# Side-chain replacements in a minibinder against a TfoX domain protein

The target is a TfoX N-terminal domain-containing protein from Microbacteriaceae.

Target sequence: MAEGFNQAFADVAFALQSDPDDDVTLDGDRLLVKGRLFAYLDGSALVVDLPAPRSADLIERGVAQPATGSTAATGAWTAITAEDDWPELASEAHQFVGEPAVGRDS

Starting binder, the first reference: SKRERAITSLLENIFMVVLRHMEKLGKPVTAGSSKKLKEEAFKQFRKLAKGFLPDVPLTDDQLRDFFFKALKAHN

Predicted starting complex, target first:
Amino acid sequence: MAEGFNQAFADVAFALQSDPDDDVTLDGDRLLVKGRLFAYLDGSALVVDLPAPRSADLIERGVAQPATGSTAATGAWTAITAEDDWPELASEAHQFVGEPAVGRDS
Amino acid sequence: SKRERAITSLLENIFMVVLRHMEKLGKPVTAGSSKKLKEEAFKQFRKLAKGFLPDVPLTDDQLRDFFFKALKAHN
């Protein structure tokens, strides 16, 4: 297995790019929806942009940690180390960041 | 070269990711599969390859050569 290749991240990228909307871009270790960063790989953690209440709940339960990103989050950058959680949480981030701004306001 | 081997290893890993996911979707891909199914898998391979290697100037022809050669070797 080549050094630096993360199979779990590649699995997430495949699944998201297979979405019929075809609105996900993979750029190195970053995933963007319509040009907006919603997930990226940071070492062995996947960092995802989730609604603030969701992020807080995950952190309180001890399954995530707060994180920062190169751009401001729509909600909160949230670091997930358990690879089994990556597909669901990345999908949640994709939907959240990809939502029209009106939907997020309501 | 060392860079060429690293790129080849990455493409091999991506190839296996694509085949595994196609199988999970109920669409296992082999060299004997229909042209339509092989092209569907190639589209996914191309997307991931260009995504993971945005600064490497791989042409569509080079990616096709790699993909179909790997598919033939994989059985």

Every structure and outcome described here is predicted by a model, and none comes from an experiment.

## 1. How does Q44H, in the binder's second helix, fare?

The mutant is superior by the score and becomes the reference. Binder Q44 lies against target F14 and hydrogen-bonds to target S18. Histidine keeps the F14 contact and rests against S18 without that bond. Its compact ring may fit beside this target helix more easily than a flexible glutamine, though the contacts alone do not establish why.

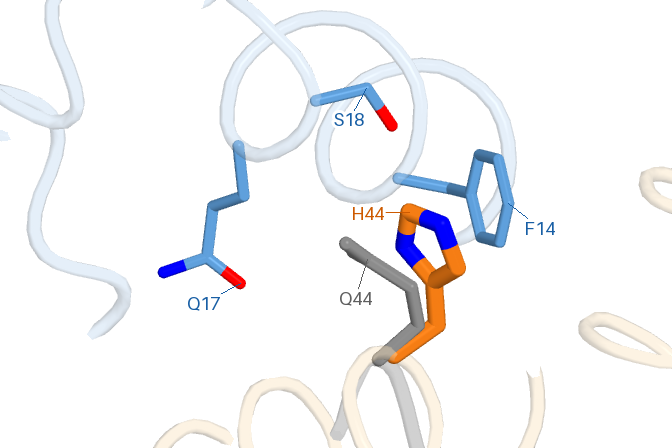
Q44H is shown with the old side chain in gray, the new one in orange, and target F14, Q17 and S18 in blue. Only one of the repeated predictions is pictured each time, with dashes for its possible hydrogen bonds; some don't hold up in repeat predictions, and the text doesn't count them.

## 2. What does H21N do in the binder's first helix?

By the score, this replacement is superior, and it joins Q44H in the reference. Binder H21 hydrogen-bonds to target D11 and presses against both D11 and F14. The smaller asparagine keeps the bond and the F14 contact. Elsewhere, binder I14 now meets target F5, while binder M22 and L25 reach target F14. A shorter polar side chain plausibly lets the helix settle against these aromatic rings while still satisfying the aspartate.

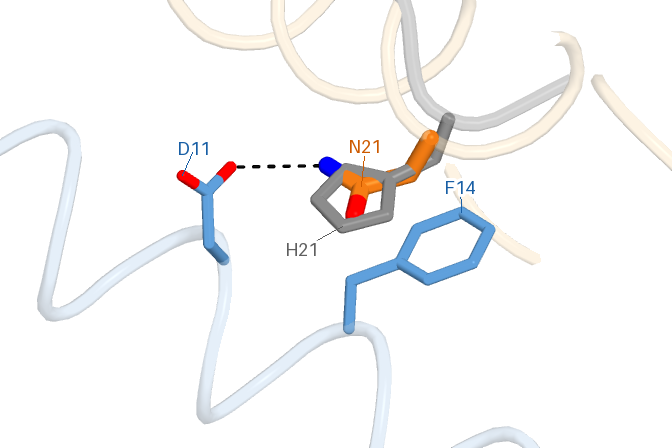
H21N is shown beside target D11 and F14.

## 3. What follows from K47R in the binder's second helix?

The score is about the same, so the reference stands. Binder K47 contacts target Q17 and forms a salt bridge with target D22. Arginine does both and adds a hydrogen bond to the Q17 backbone. Either positive side chain appears to serve, and the extra bond brings no evident benefit.

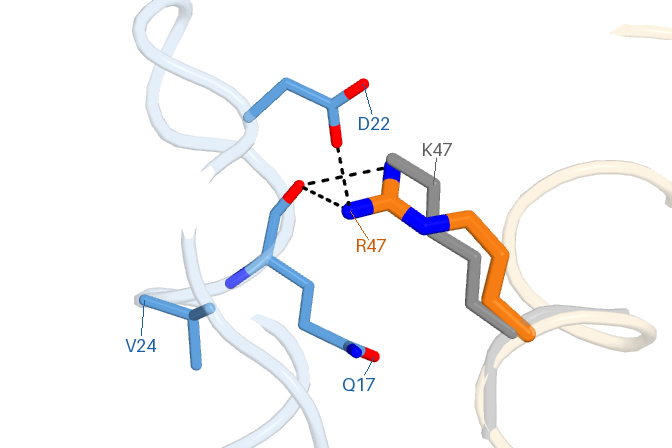
K47R appears with target Q17, D22 and V24.

## 4. How does G51H, also in the binder's second helix, compare?

It is far inferior by the score and is dropped. Binder G51 makes a backbone-to-backbone hydrogen bond with target G28. Histidine loses this bond and lies against L26 and D27 in a target strand. Glycine, having no side chain, probably permits a close approach of the backbones that a ring obstructs.

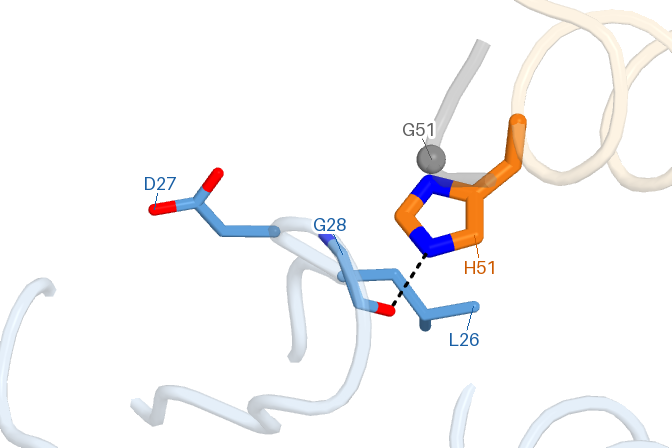
G51H is drawn with target L26, D27 and G28.

## 5. What is the effect of N13S in the binder's first helix?

This mutant is roughly level with the reference and is not kept. Asparagine and serine both touch target F5, so shortening this polar side chain preserves the contact with the ring.

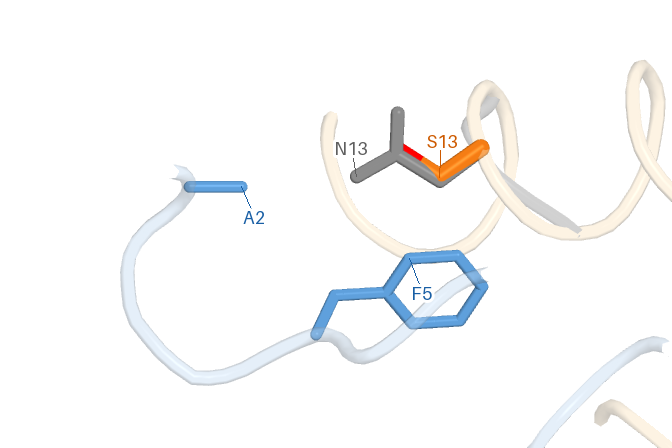
N13S is shown near target A2 and F5.

## 6. What happens with P54N, in a binder loop?

The score hardly moves, and proline stays. Binder P54 only grazes target D27 and G28. Asparagine hydrogen-bonds to D27, and binder L10 gains a contact with target A2. A bond at the edge of an interface competes with water, which may explain why it adds so little.

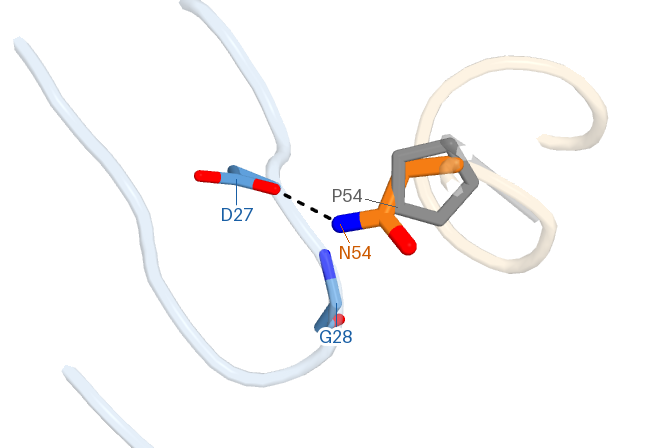
P54N appears beside target D27 and G28.

## 7. Where does N21V leave the binder?

It leaves it inferior by the score, so asparagine remains. Valine retains the contact with target F14 but cannot hydrogen-bond to target D11. Binder L25 also loses F14, although binder K47 gains a bond to the backbone of target Q17. Taken with H21N, this suggests that position 21 needs both compactness and a polar group: histidine offers the bond, valine the small size, and asparagine both.

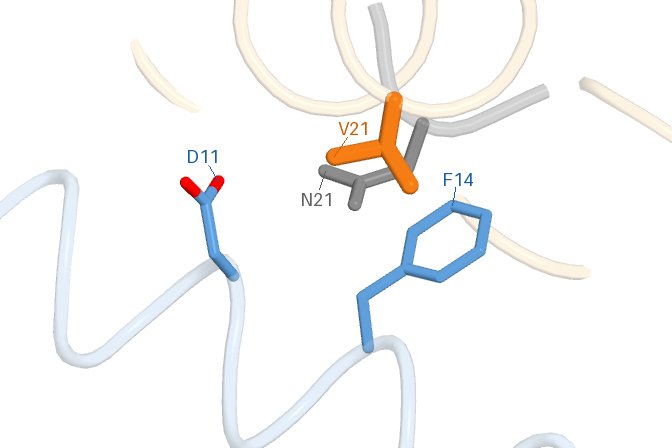
N21V is drawn with target D11 and F14.

## 8. How does the binder respond to N13Q?

Its score is essentially unchanged, and the reference holds. The longer glutamine rests on target F5 just as asparagine does. Since serine does too, binder position 13 seems to tolerate polar side chains of several lengths.

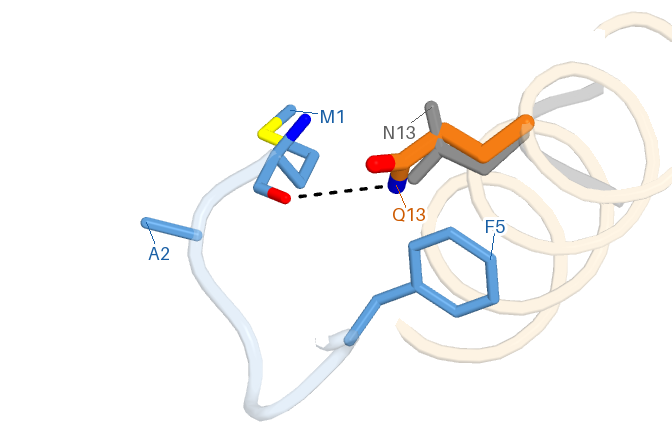
N13Q is shown with target M1, A2 and F5.

## 9. What comes of S9H, early in the binder's first helix?

The mutant is comparable by the score and is set aside. Binder S9 only brushes target A2, and histidine finds no lasting partner. Binder L53 picks up a contact with target M1, to no apparent advantage. Position 9 seems peripheral to the interface.

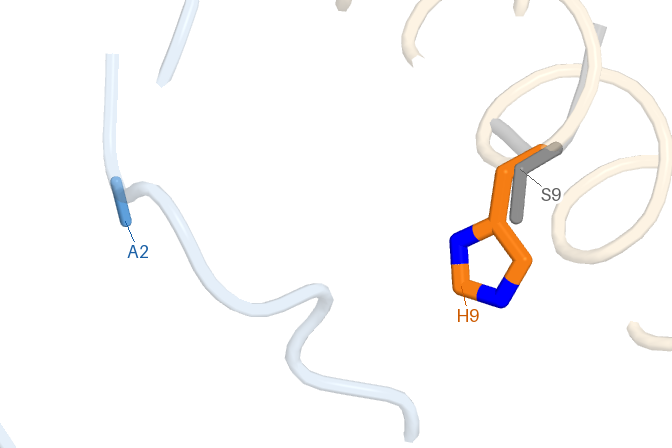
S9H appears with target A2.

## 10. How does the binder fare with H44S?

It scores about the same, and histidine is retained. Binder H44 touches target F14 and S18, whereas serine touches only F14. Neither the ring nor its S18 contact therefore seems necessary. The gain from Q44H may owe more to removing glutamine, although serine is tested with H21N already present.

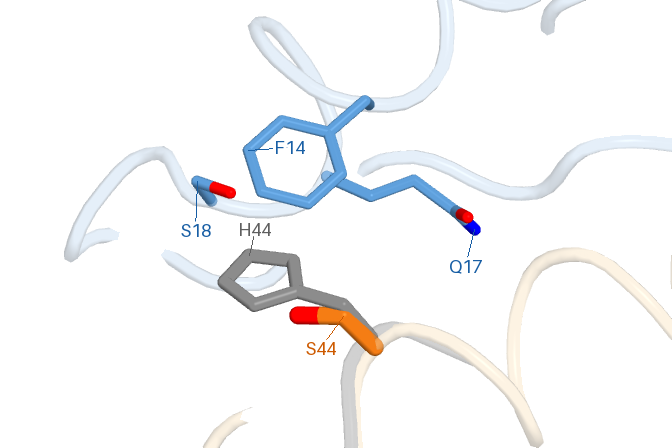
H44S is drawn beside target F14, Q17 and S18.

## 11. What does R20H do in the binder's first helix?

It makes little difference to the score, so arginine stays. Binder R20 forms a salt bridge with target D11, while histidine has no persistent contact with the target. The bridge appears dispensable, perhaps because binder N21 already gives D11 a polar partner.

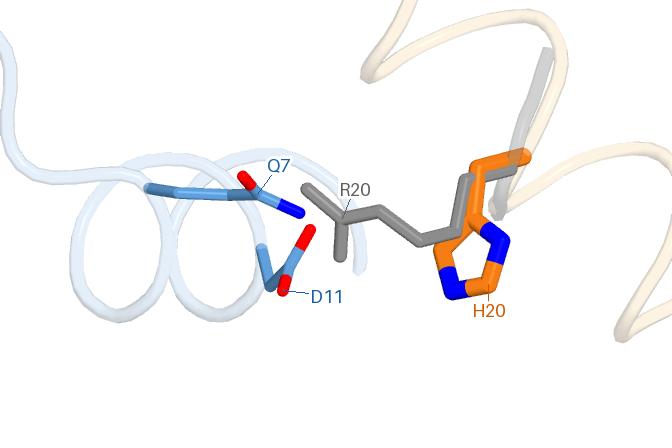
R20H is shown with target Q7 and D11.

## 12. And R20Y, at the same binder position?

This mutant is on a par with the reference and is not adopted. Tyrosine leans against target D11 in place of the salt bridge. Trading the charge for a neutral ring has no evident cost, again suggesting that the ion pair contributes little.

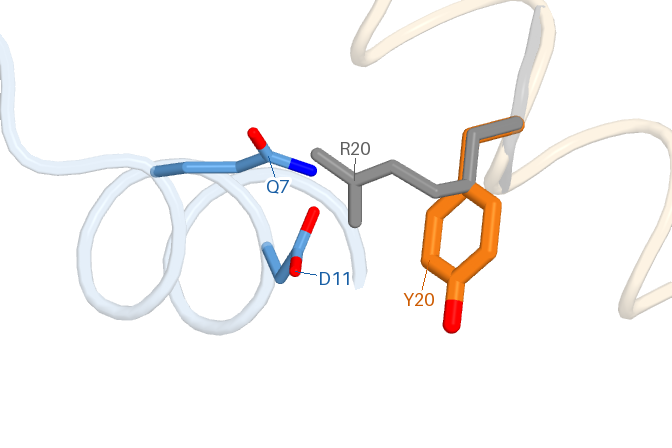
R20Y appears beside target Q7 and D11.

## 13. What results from P54S in the binder loop?

The score stays about where it is, as does the reference. Serine's hydroxyl hydrogen-bonds to target D27, replacing proline's faint contacts with target D27 and G28. As with asparagine, a new bond to this aspartate yields no clear gain.

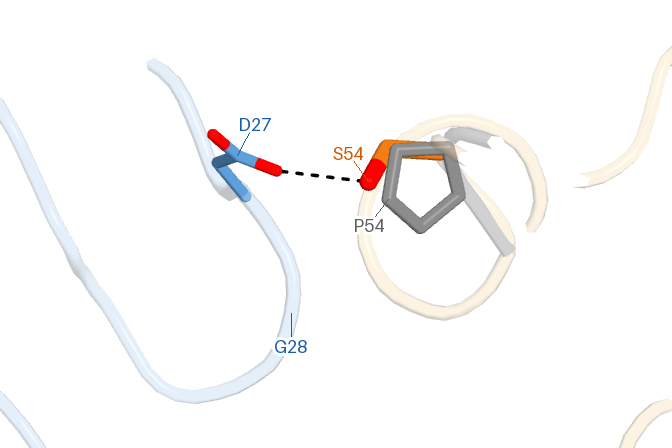
P54S is drawn with target D27 and G28.

## 14. How does P54Y compare in that loop?

It is about equal by the score and is not carried forward. Tyrosine settles against target G28, which proline only skims. With small polar groups and a large aromatic ring performing alike, binder position 54 appears to have room for varied chemistry.

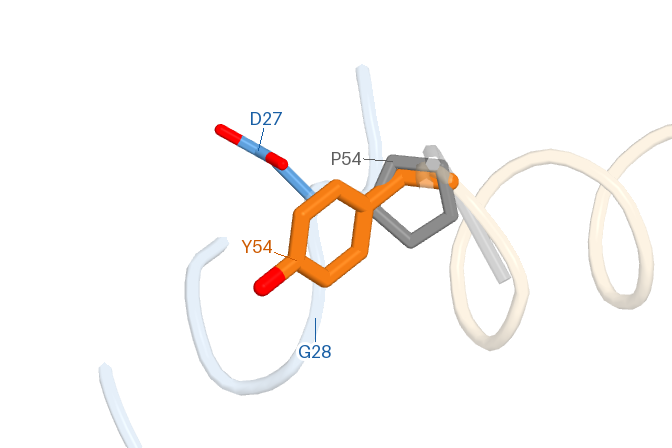
P54Y is shown near target D27 and G28.

## 15. What happens with G51A in the binder's second helix?

By the score, the mutant is far inferior, and glycine stays. Alanine touches target L26, but the backbone hydrogen bond to target G28 disappears, and binder L48 loses its contacts with target A13 and F14. Even a methyl group seems enough to wedge the helix away. Histidine loses the same bond, supporting the inference that this spot has no room for a side chain.

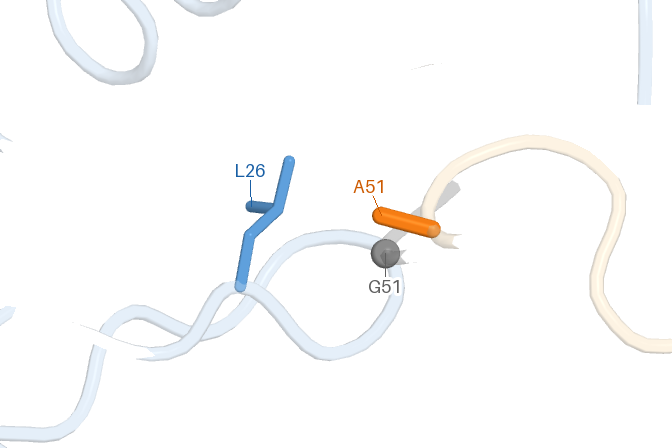
G51A appears with target L26.

## 16. What is the effect of L25K in the binder's first helix?

The two designs score much alike, so leucine is kept. Both side chains lie against target F14. Lysine's long hydrocarbon stem can probably stand in for leucine while its charged tip points toward water.

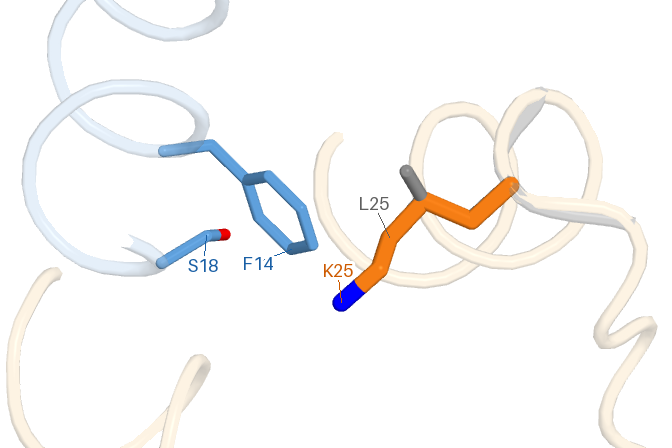
L25K is drawn beside target F14 and S18.

## 17. How does the binder respond to R20L?

The score shows no real change, and the reference stands. Leucine gives up the salt bridge to target D11 and makes only a glancing contact with target Q7. Like histidine and tyrosine, it suggests that binder position 20 needs no positive charge.

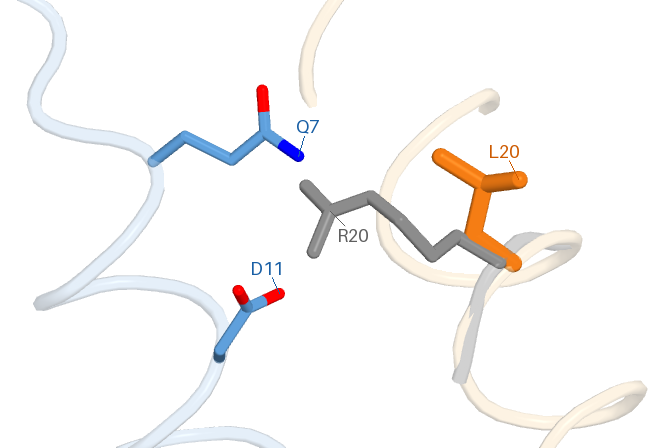
R20L is shown with target Q7 and D11.

## What does this target want from a binder?

The best design carries Q44H and H21N. It is far superior to the start by the score, and its interface is predicted with confidence.

Final binder: SKRERAITSLLENIFMVVLRNMEKLGKPVTAGSSKKLKEEAFKHFRKLAKGFLPDVPLTDDQLRDFFFKALKAHN

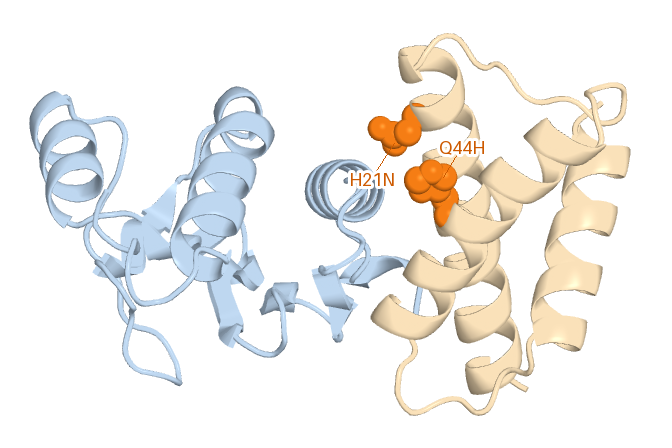
The final complex shows the target in pale blue, the binder in pale orange, and the side chains that differ from the start as orange spheres.

The modelled interface centres on the target's nonpolar surface around F5 and F14. Binder L10, N13, I14 and V17 cover target F5, while binder V18, M22, L25 and L48 gather around target F14. Binder F52 spans target F5, F9, A10 and L26. Most of these binder positions are never varied, so their apparent need for hydrophobic side chains rests on the structure alone.

The predictions favor glycine at binder position 51, where the backbone bonds to target G28, and a compact hydrogen-bonding residue, asparagine, at position 21 beside target D11 and F14. At binder position 44 they prefer histidine to glutamine, with serine doing about as well as histidine. Lysine or arginine suits position 47, opposite target D22. Binder positions 9, 13, 20, 25 and 54 accept the replacements tried without improving. The changes to avoid, as predicted, are a nonpolar valine at 21 and, above all, a side chain at 51, even one as small as alanine's.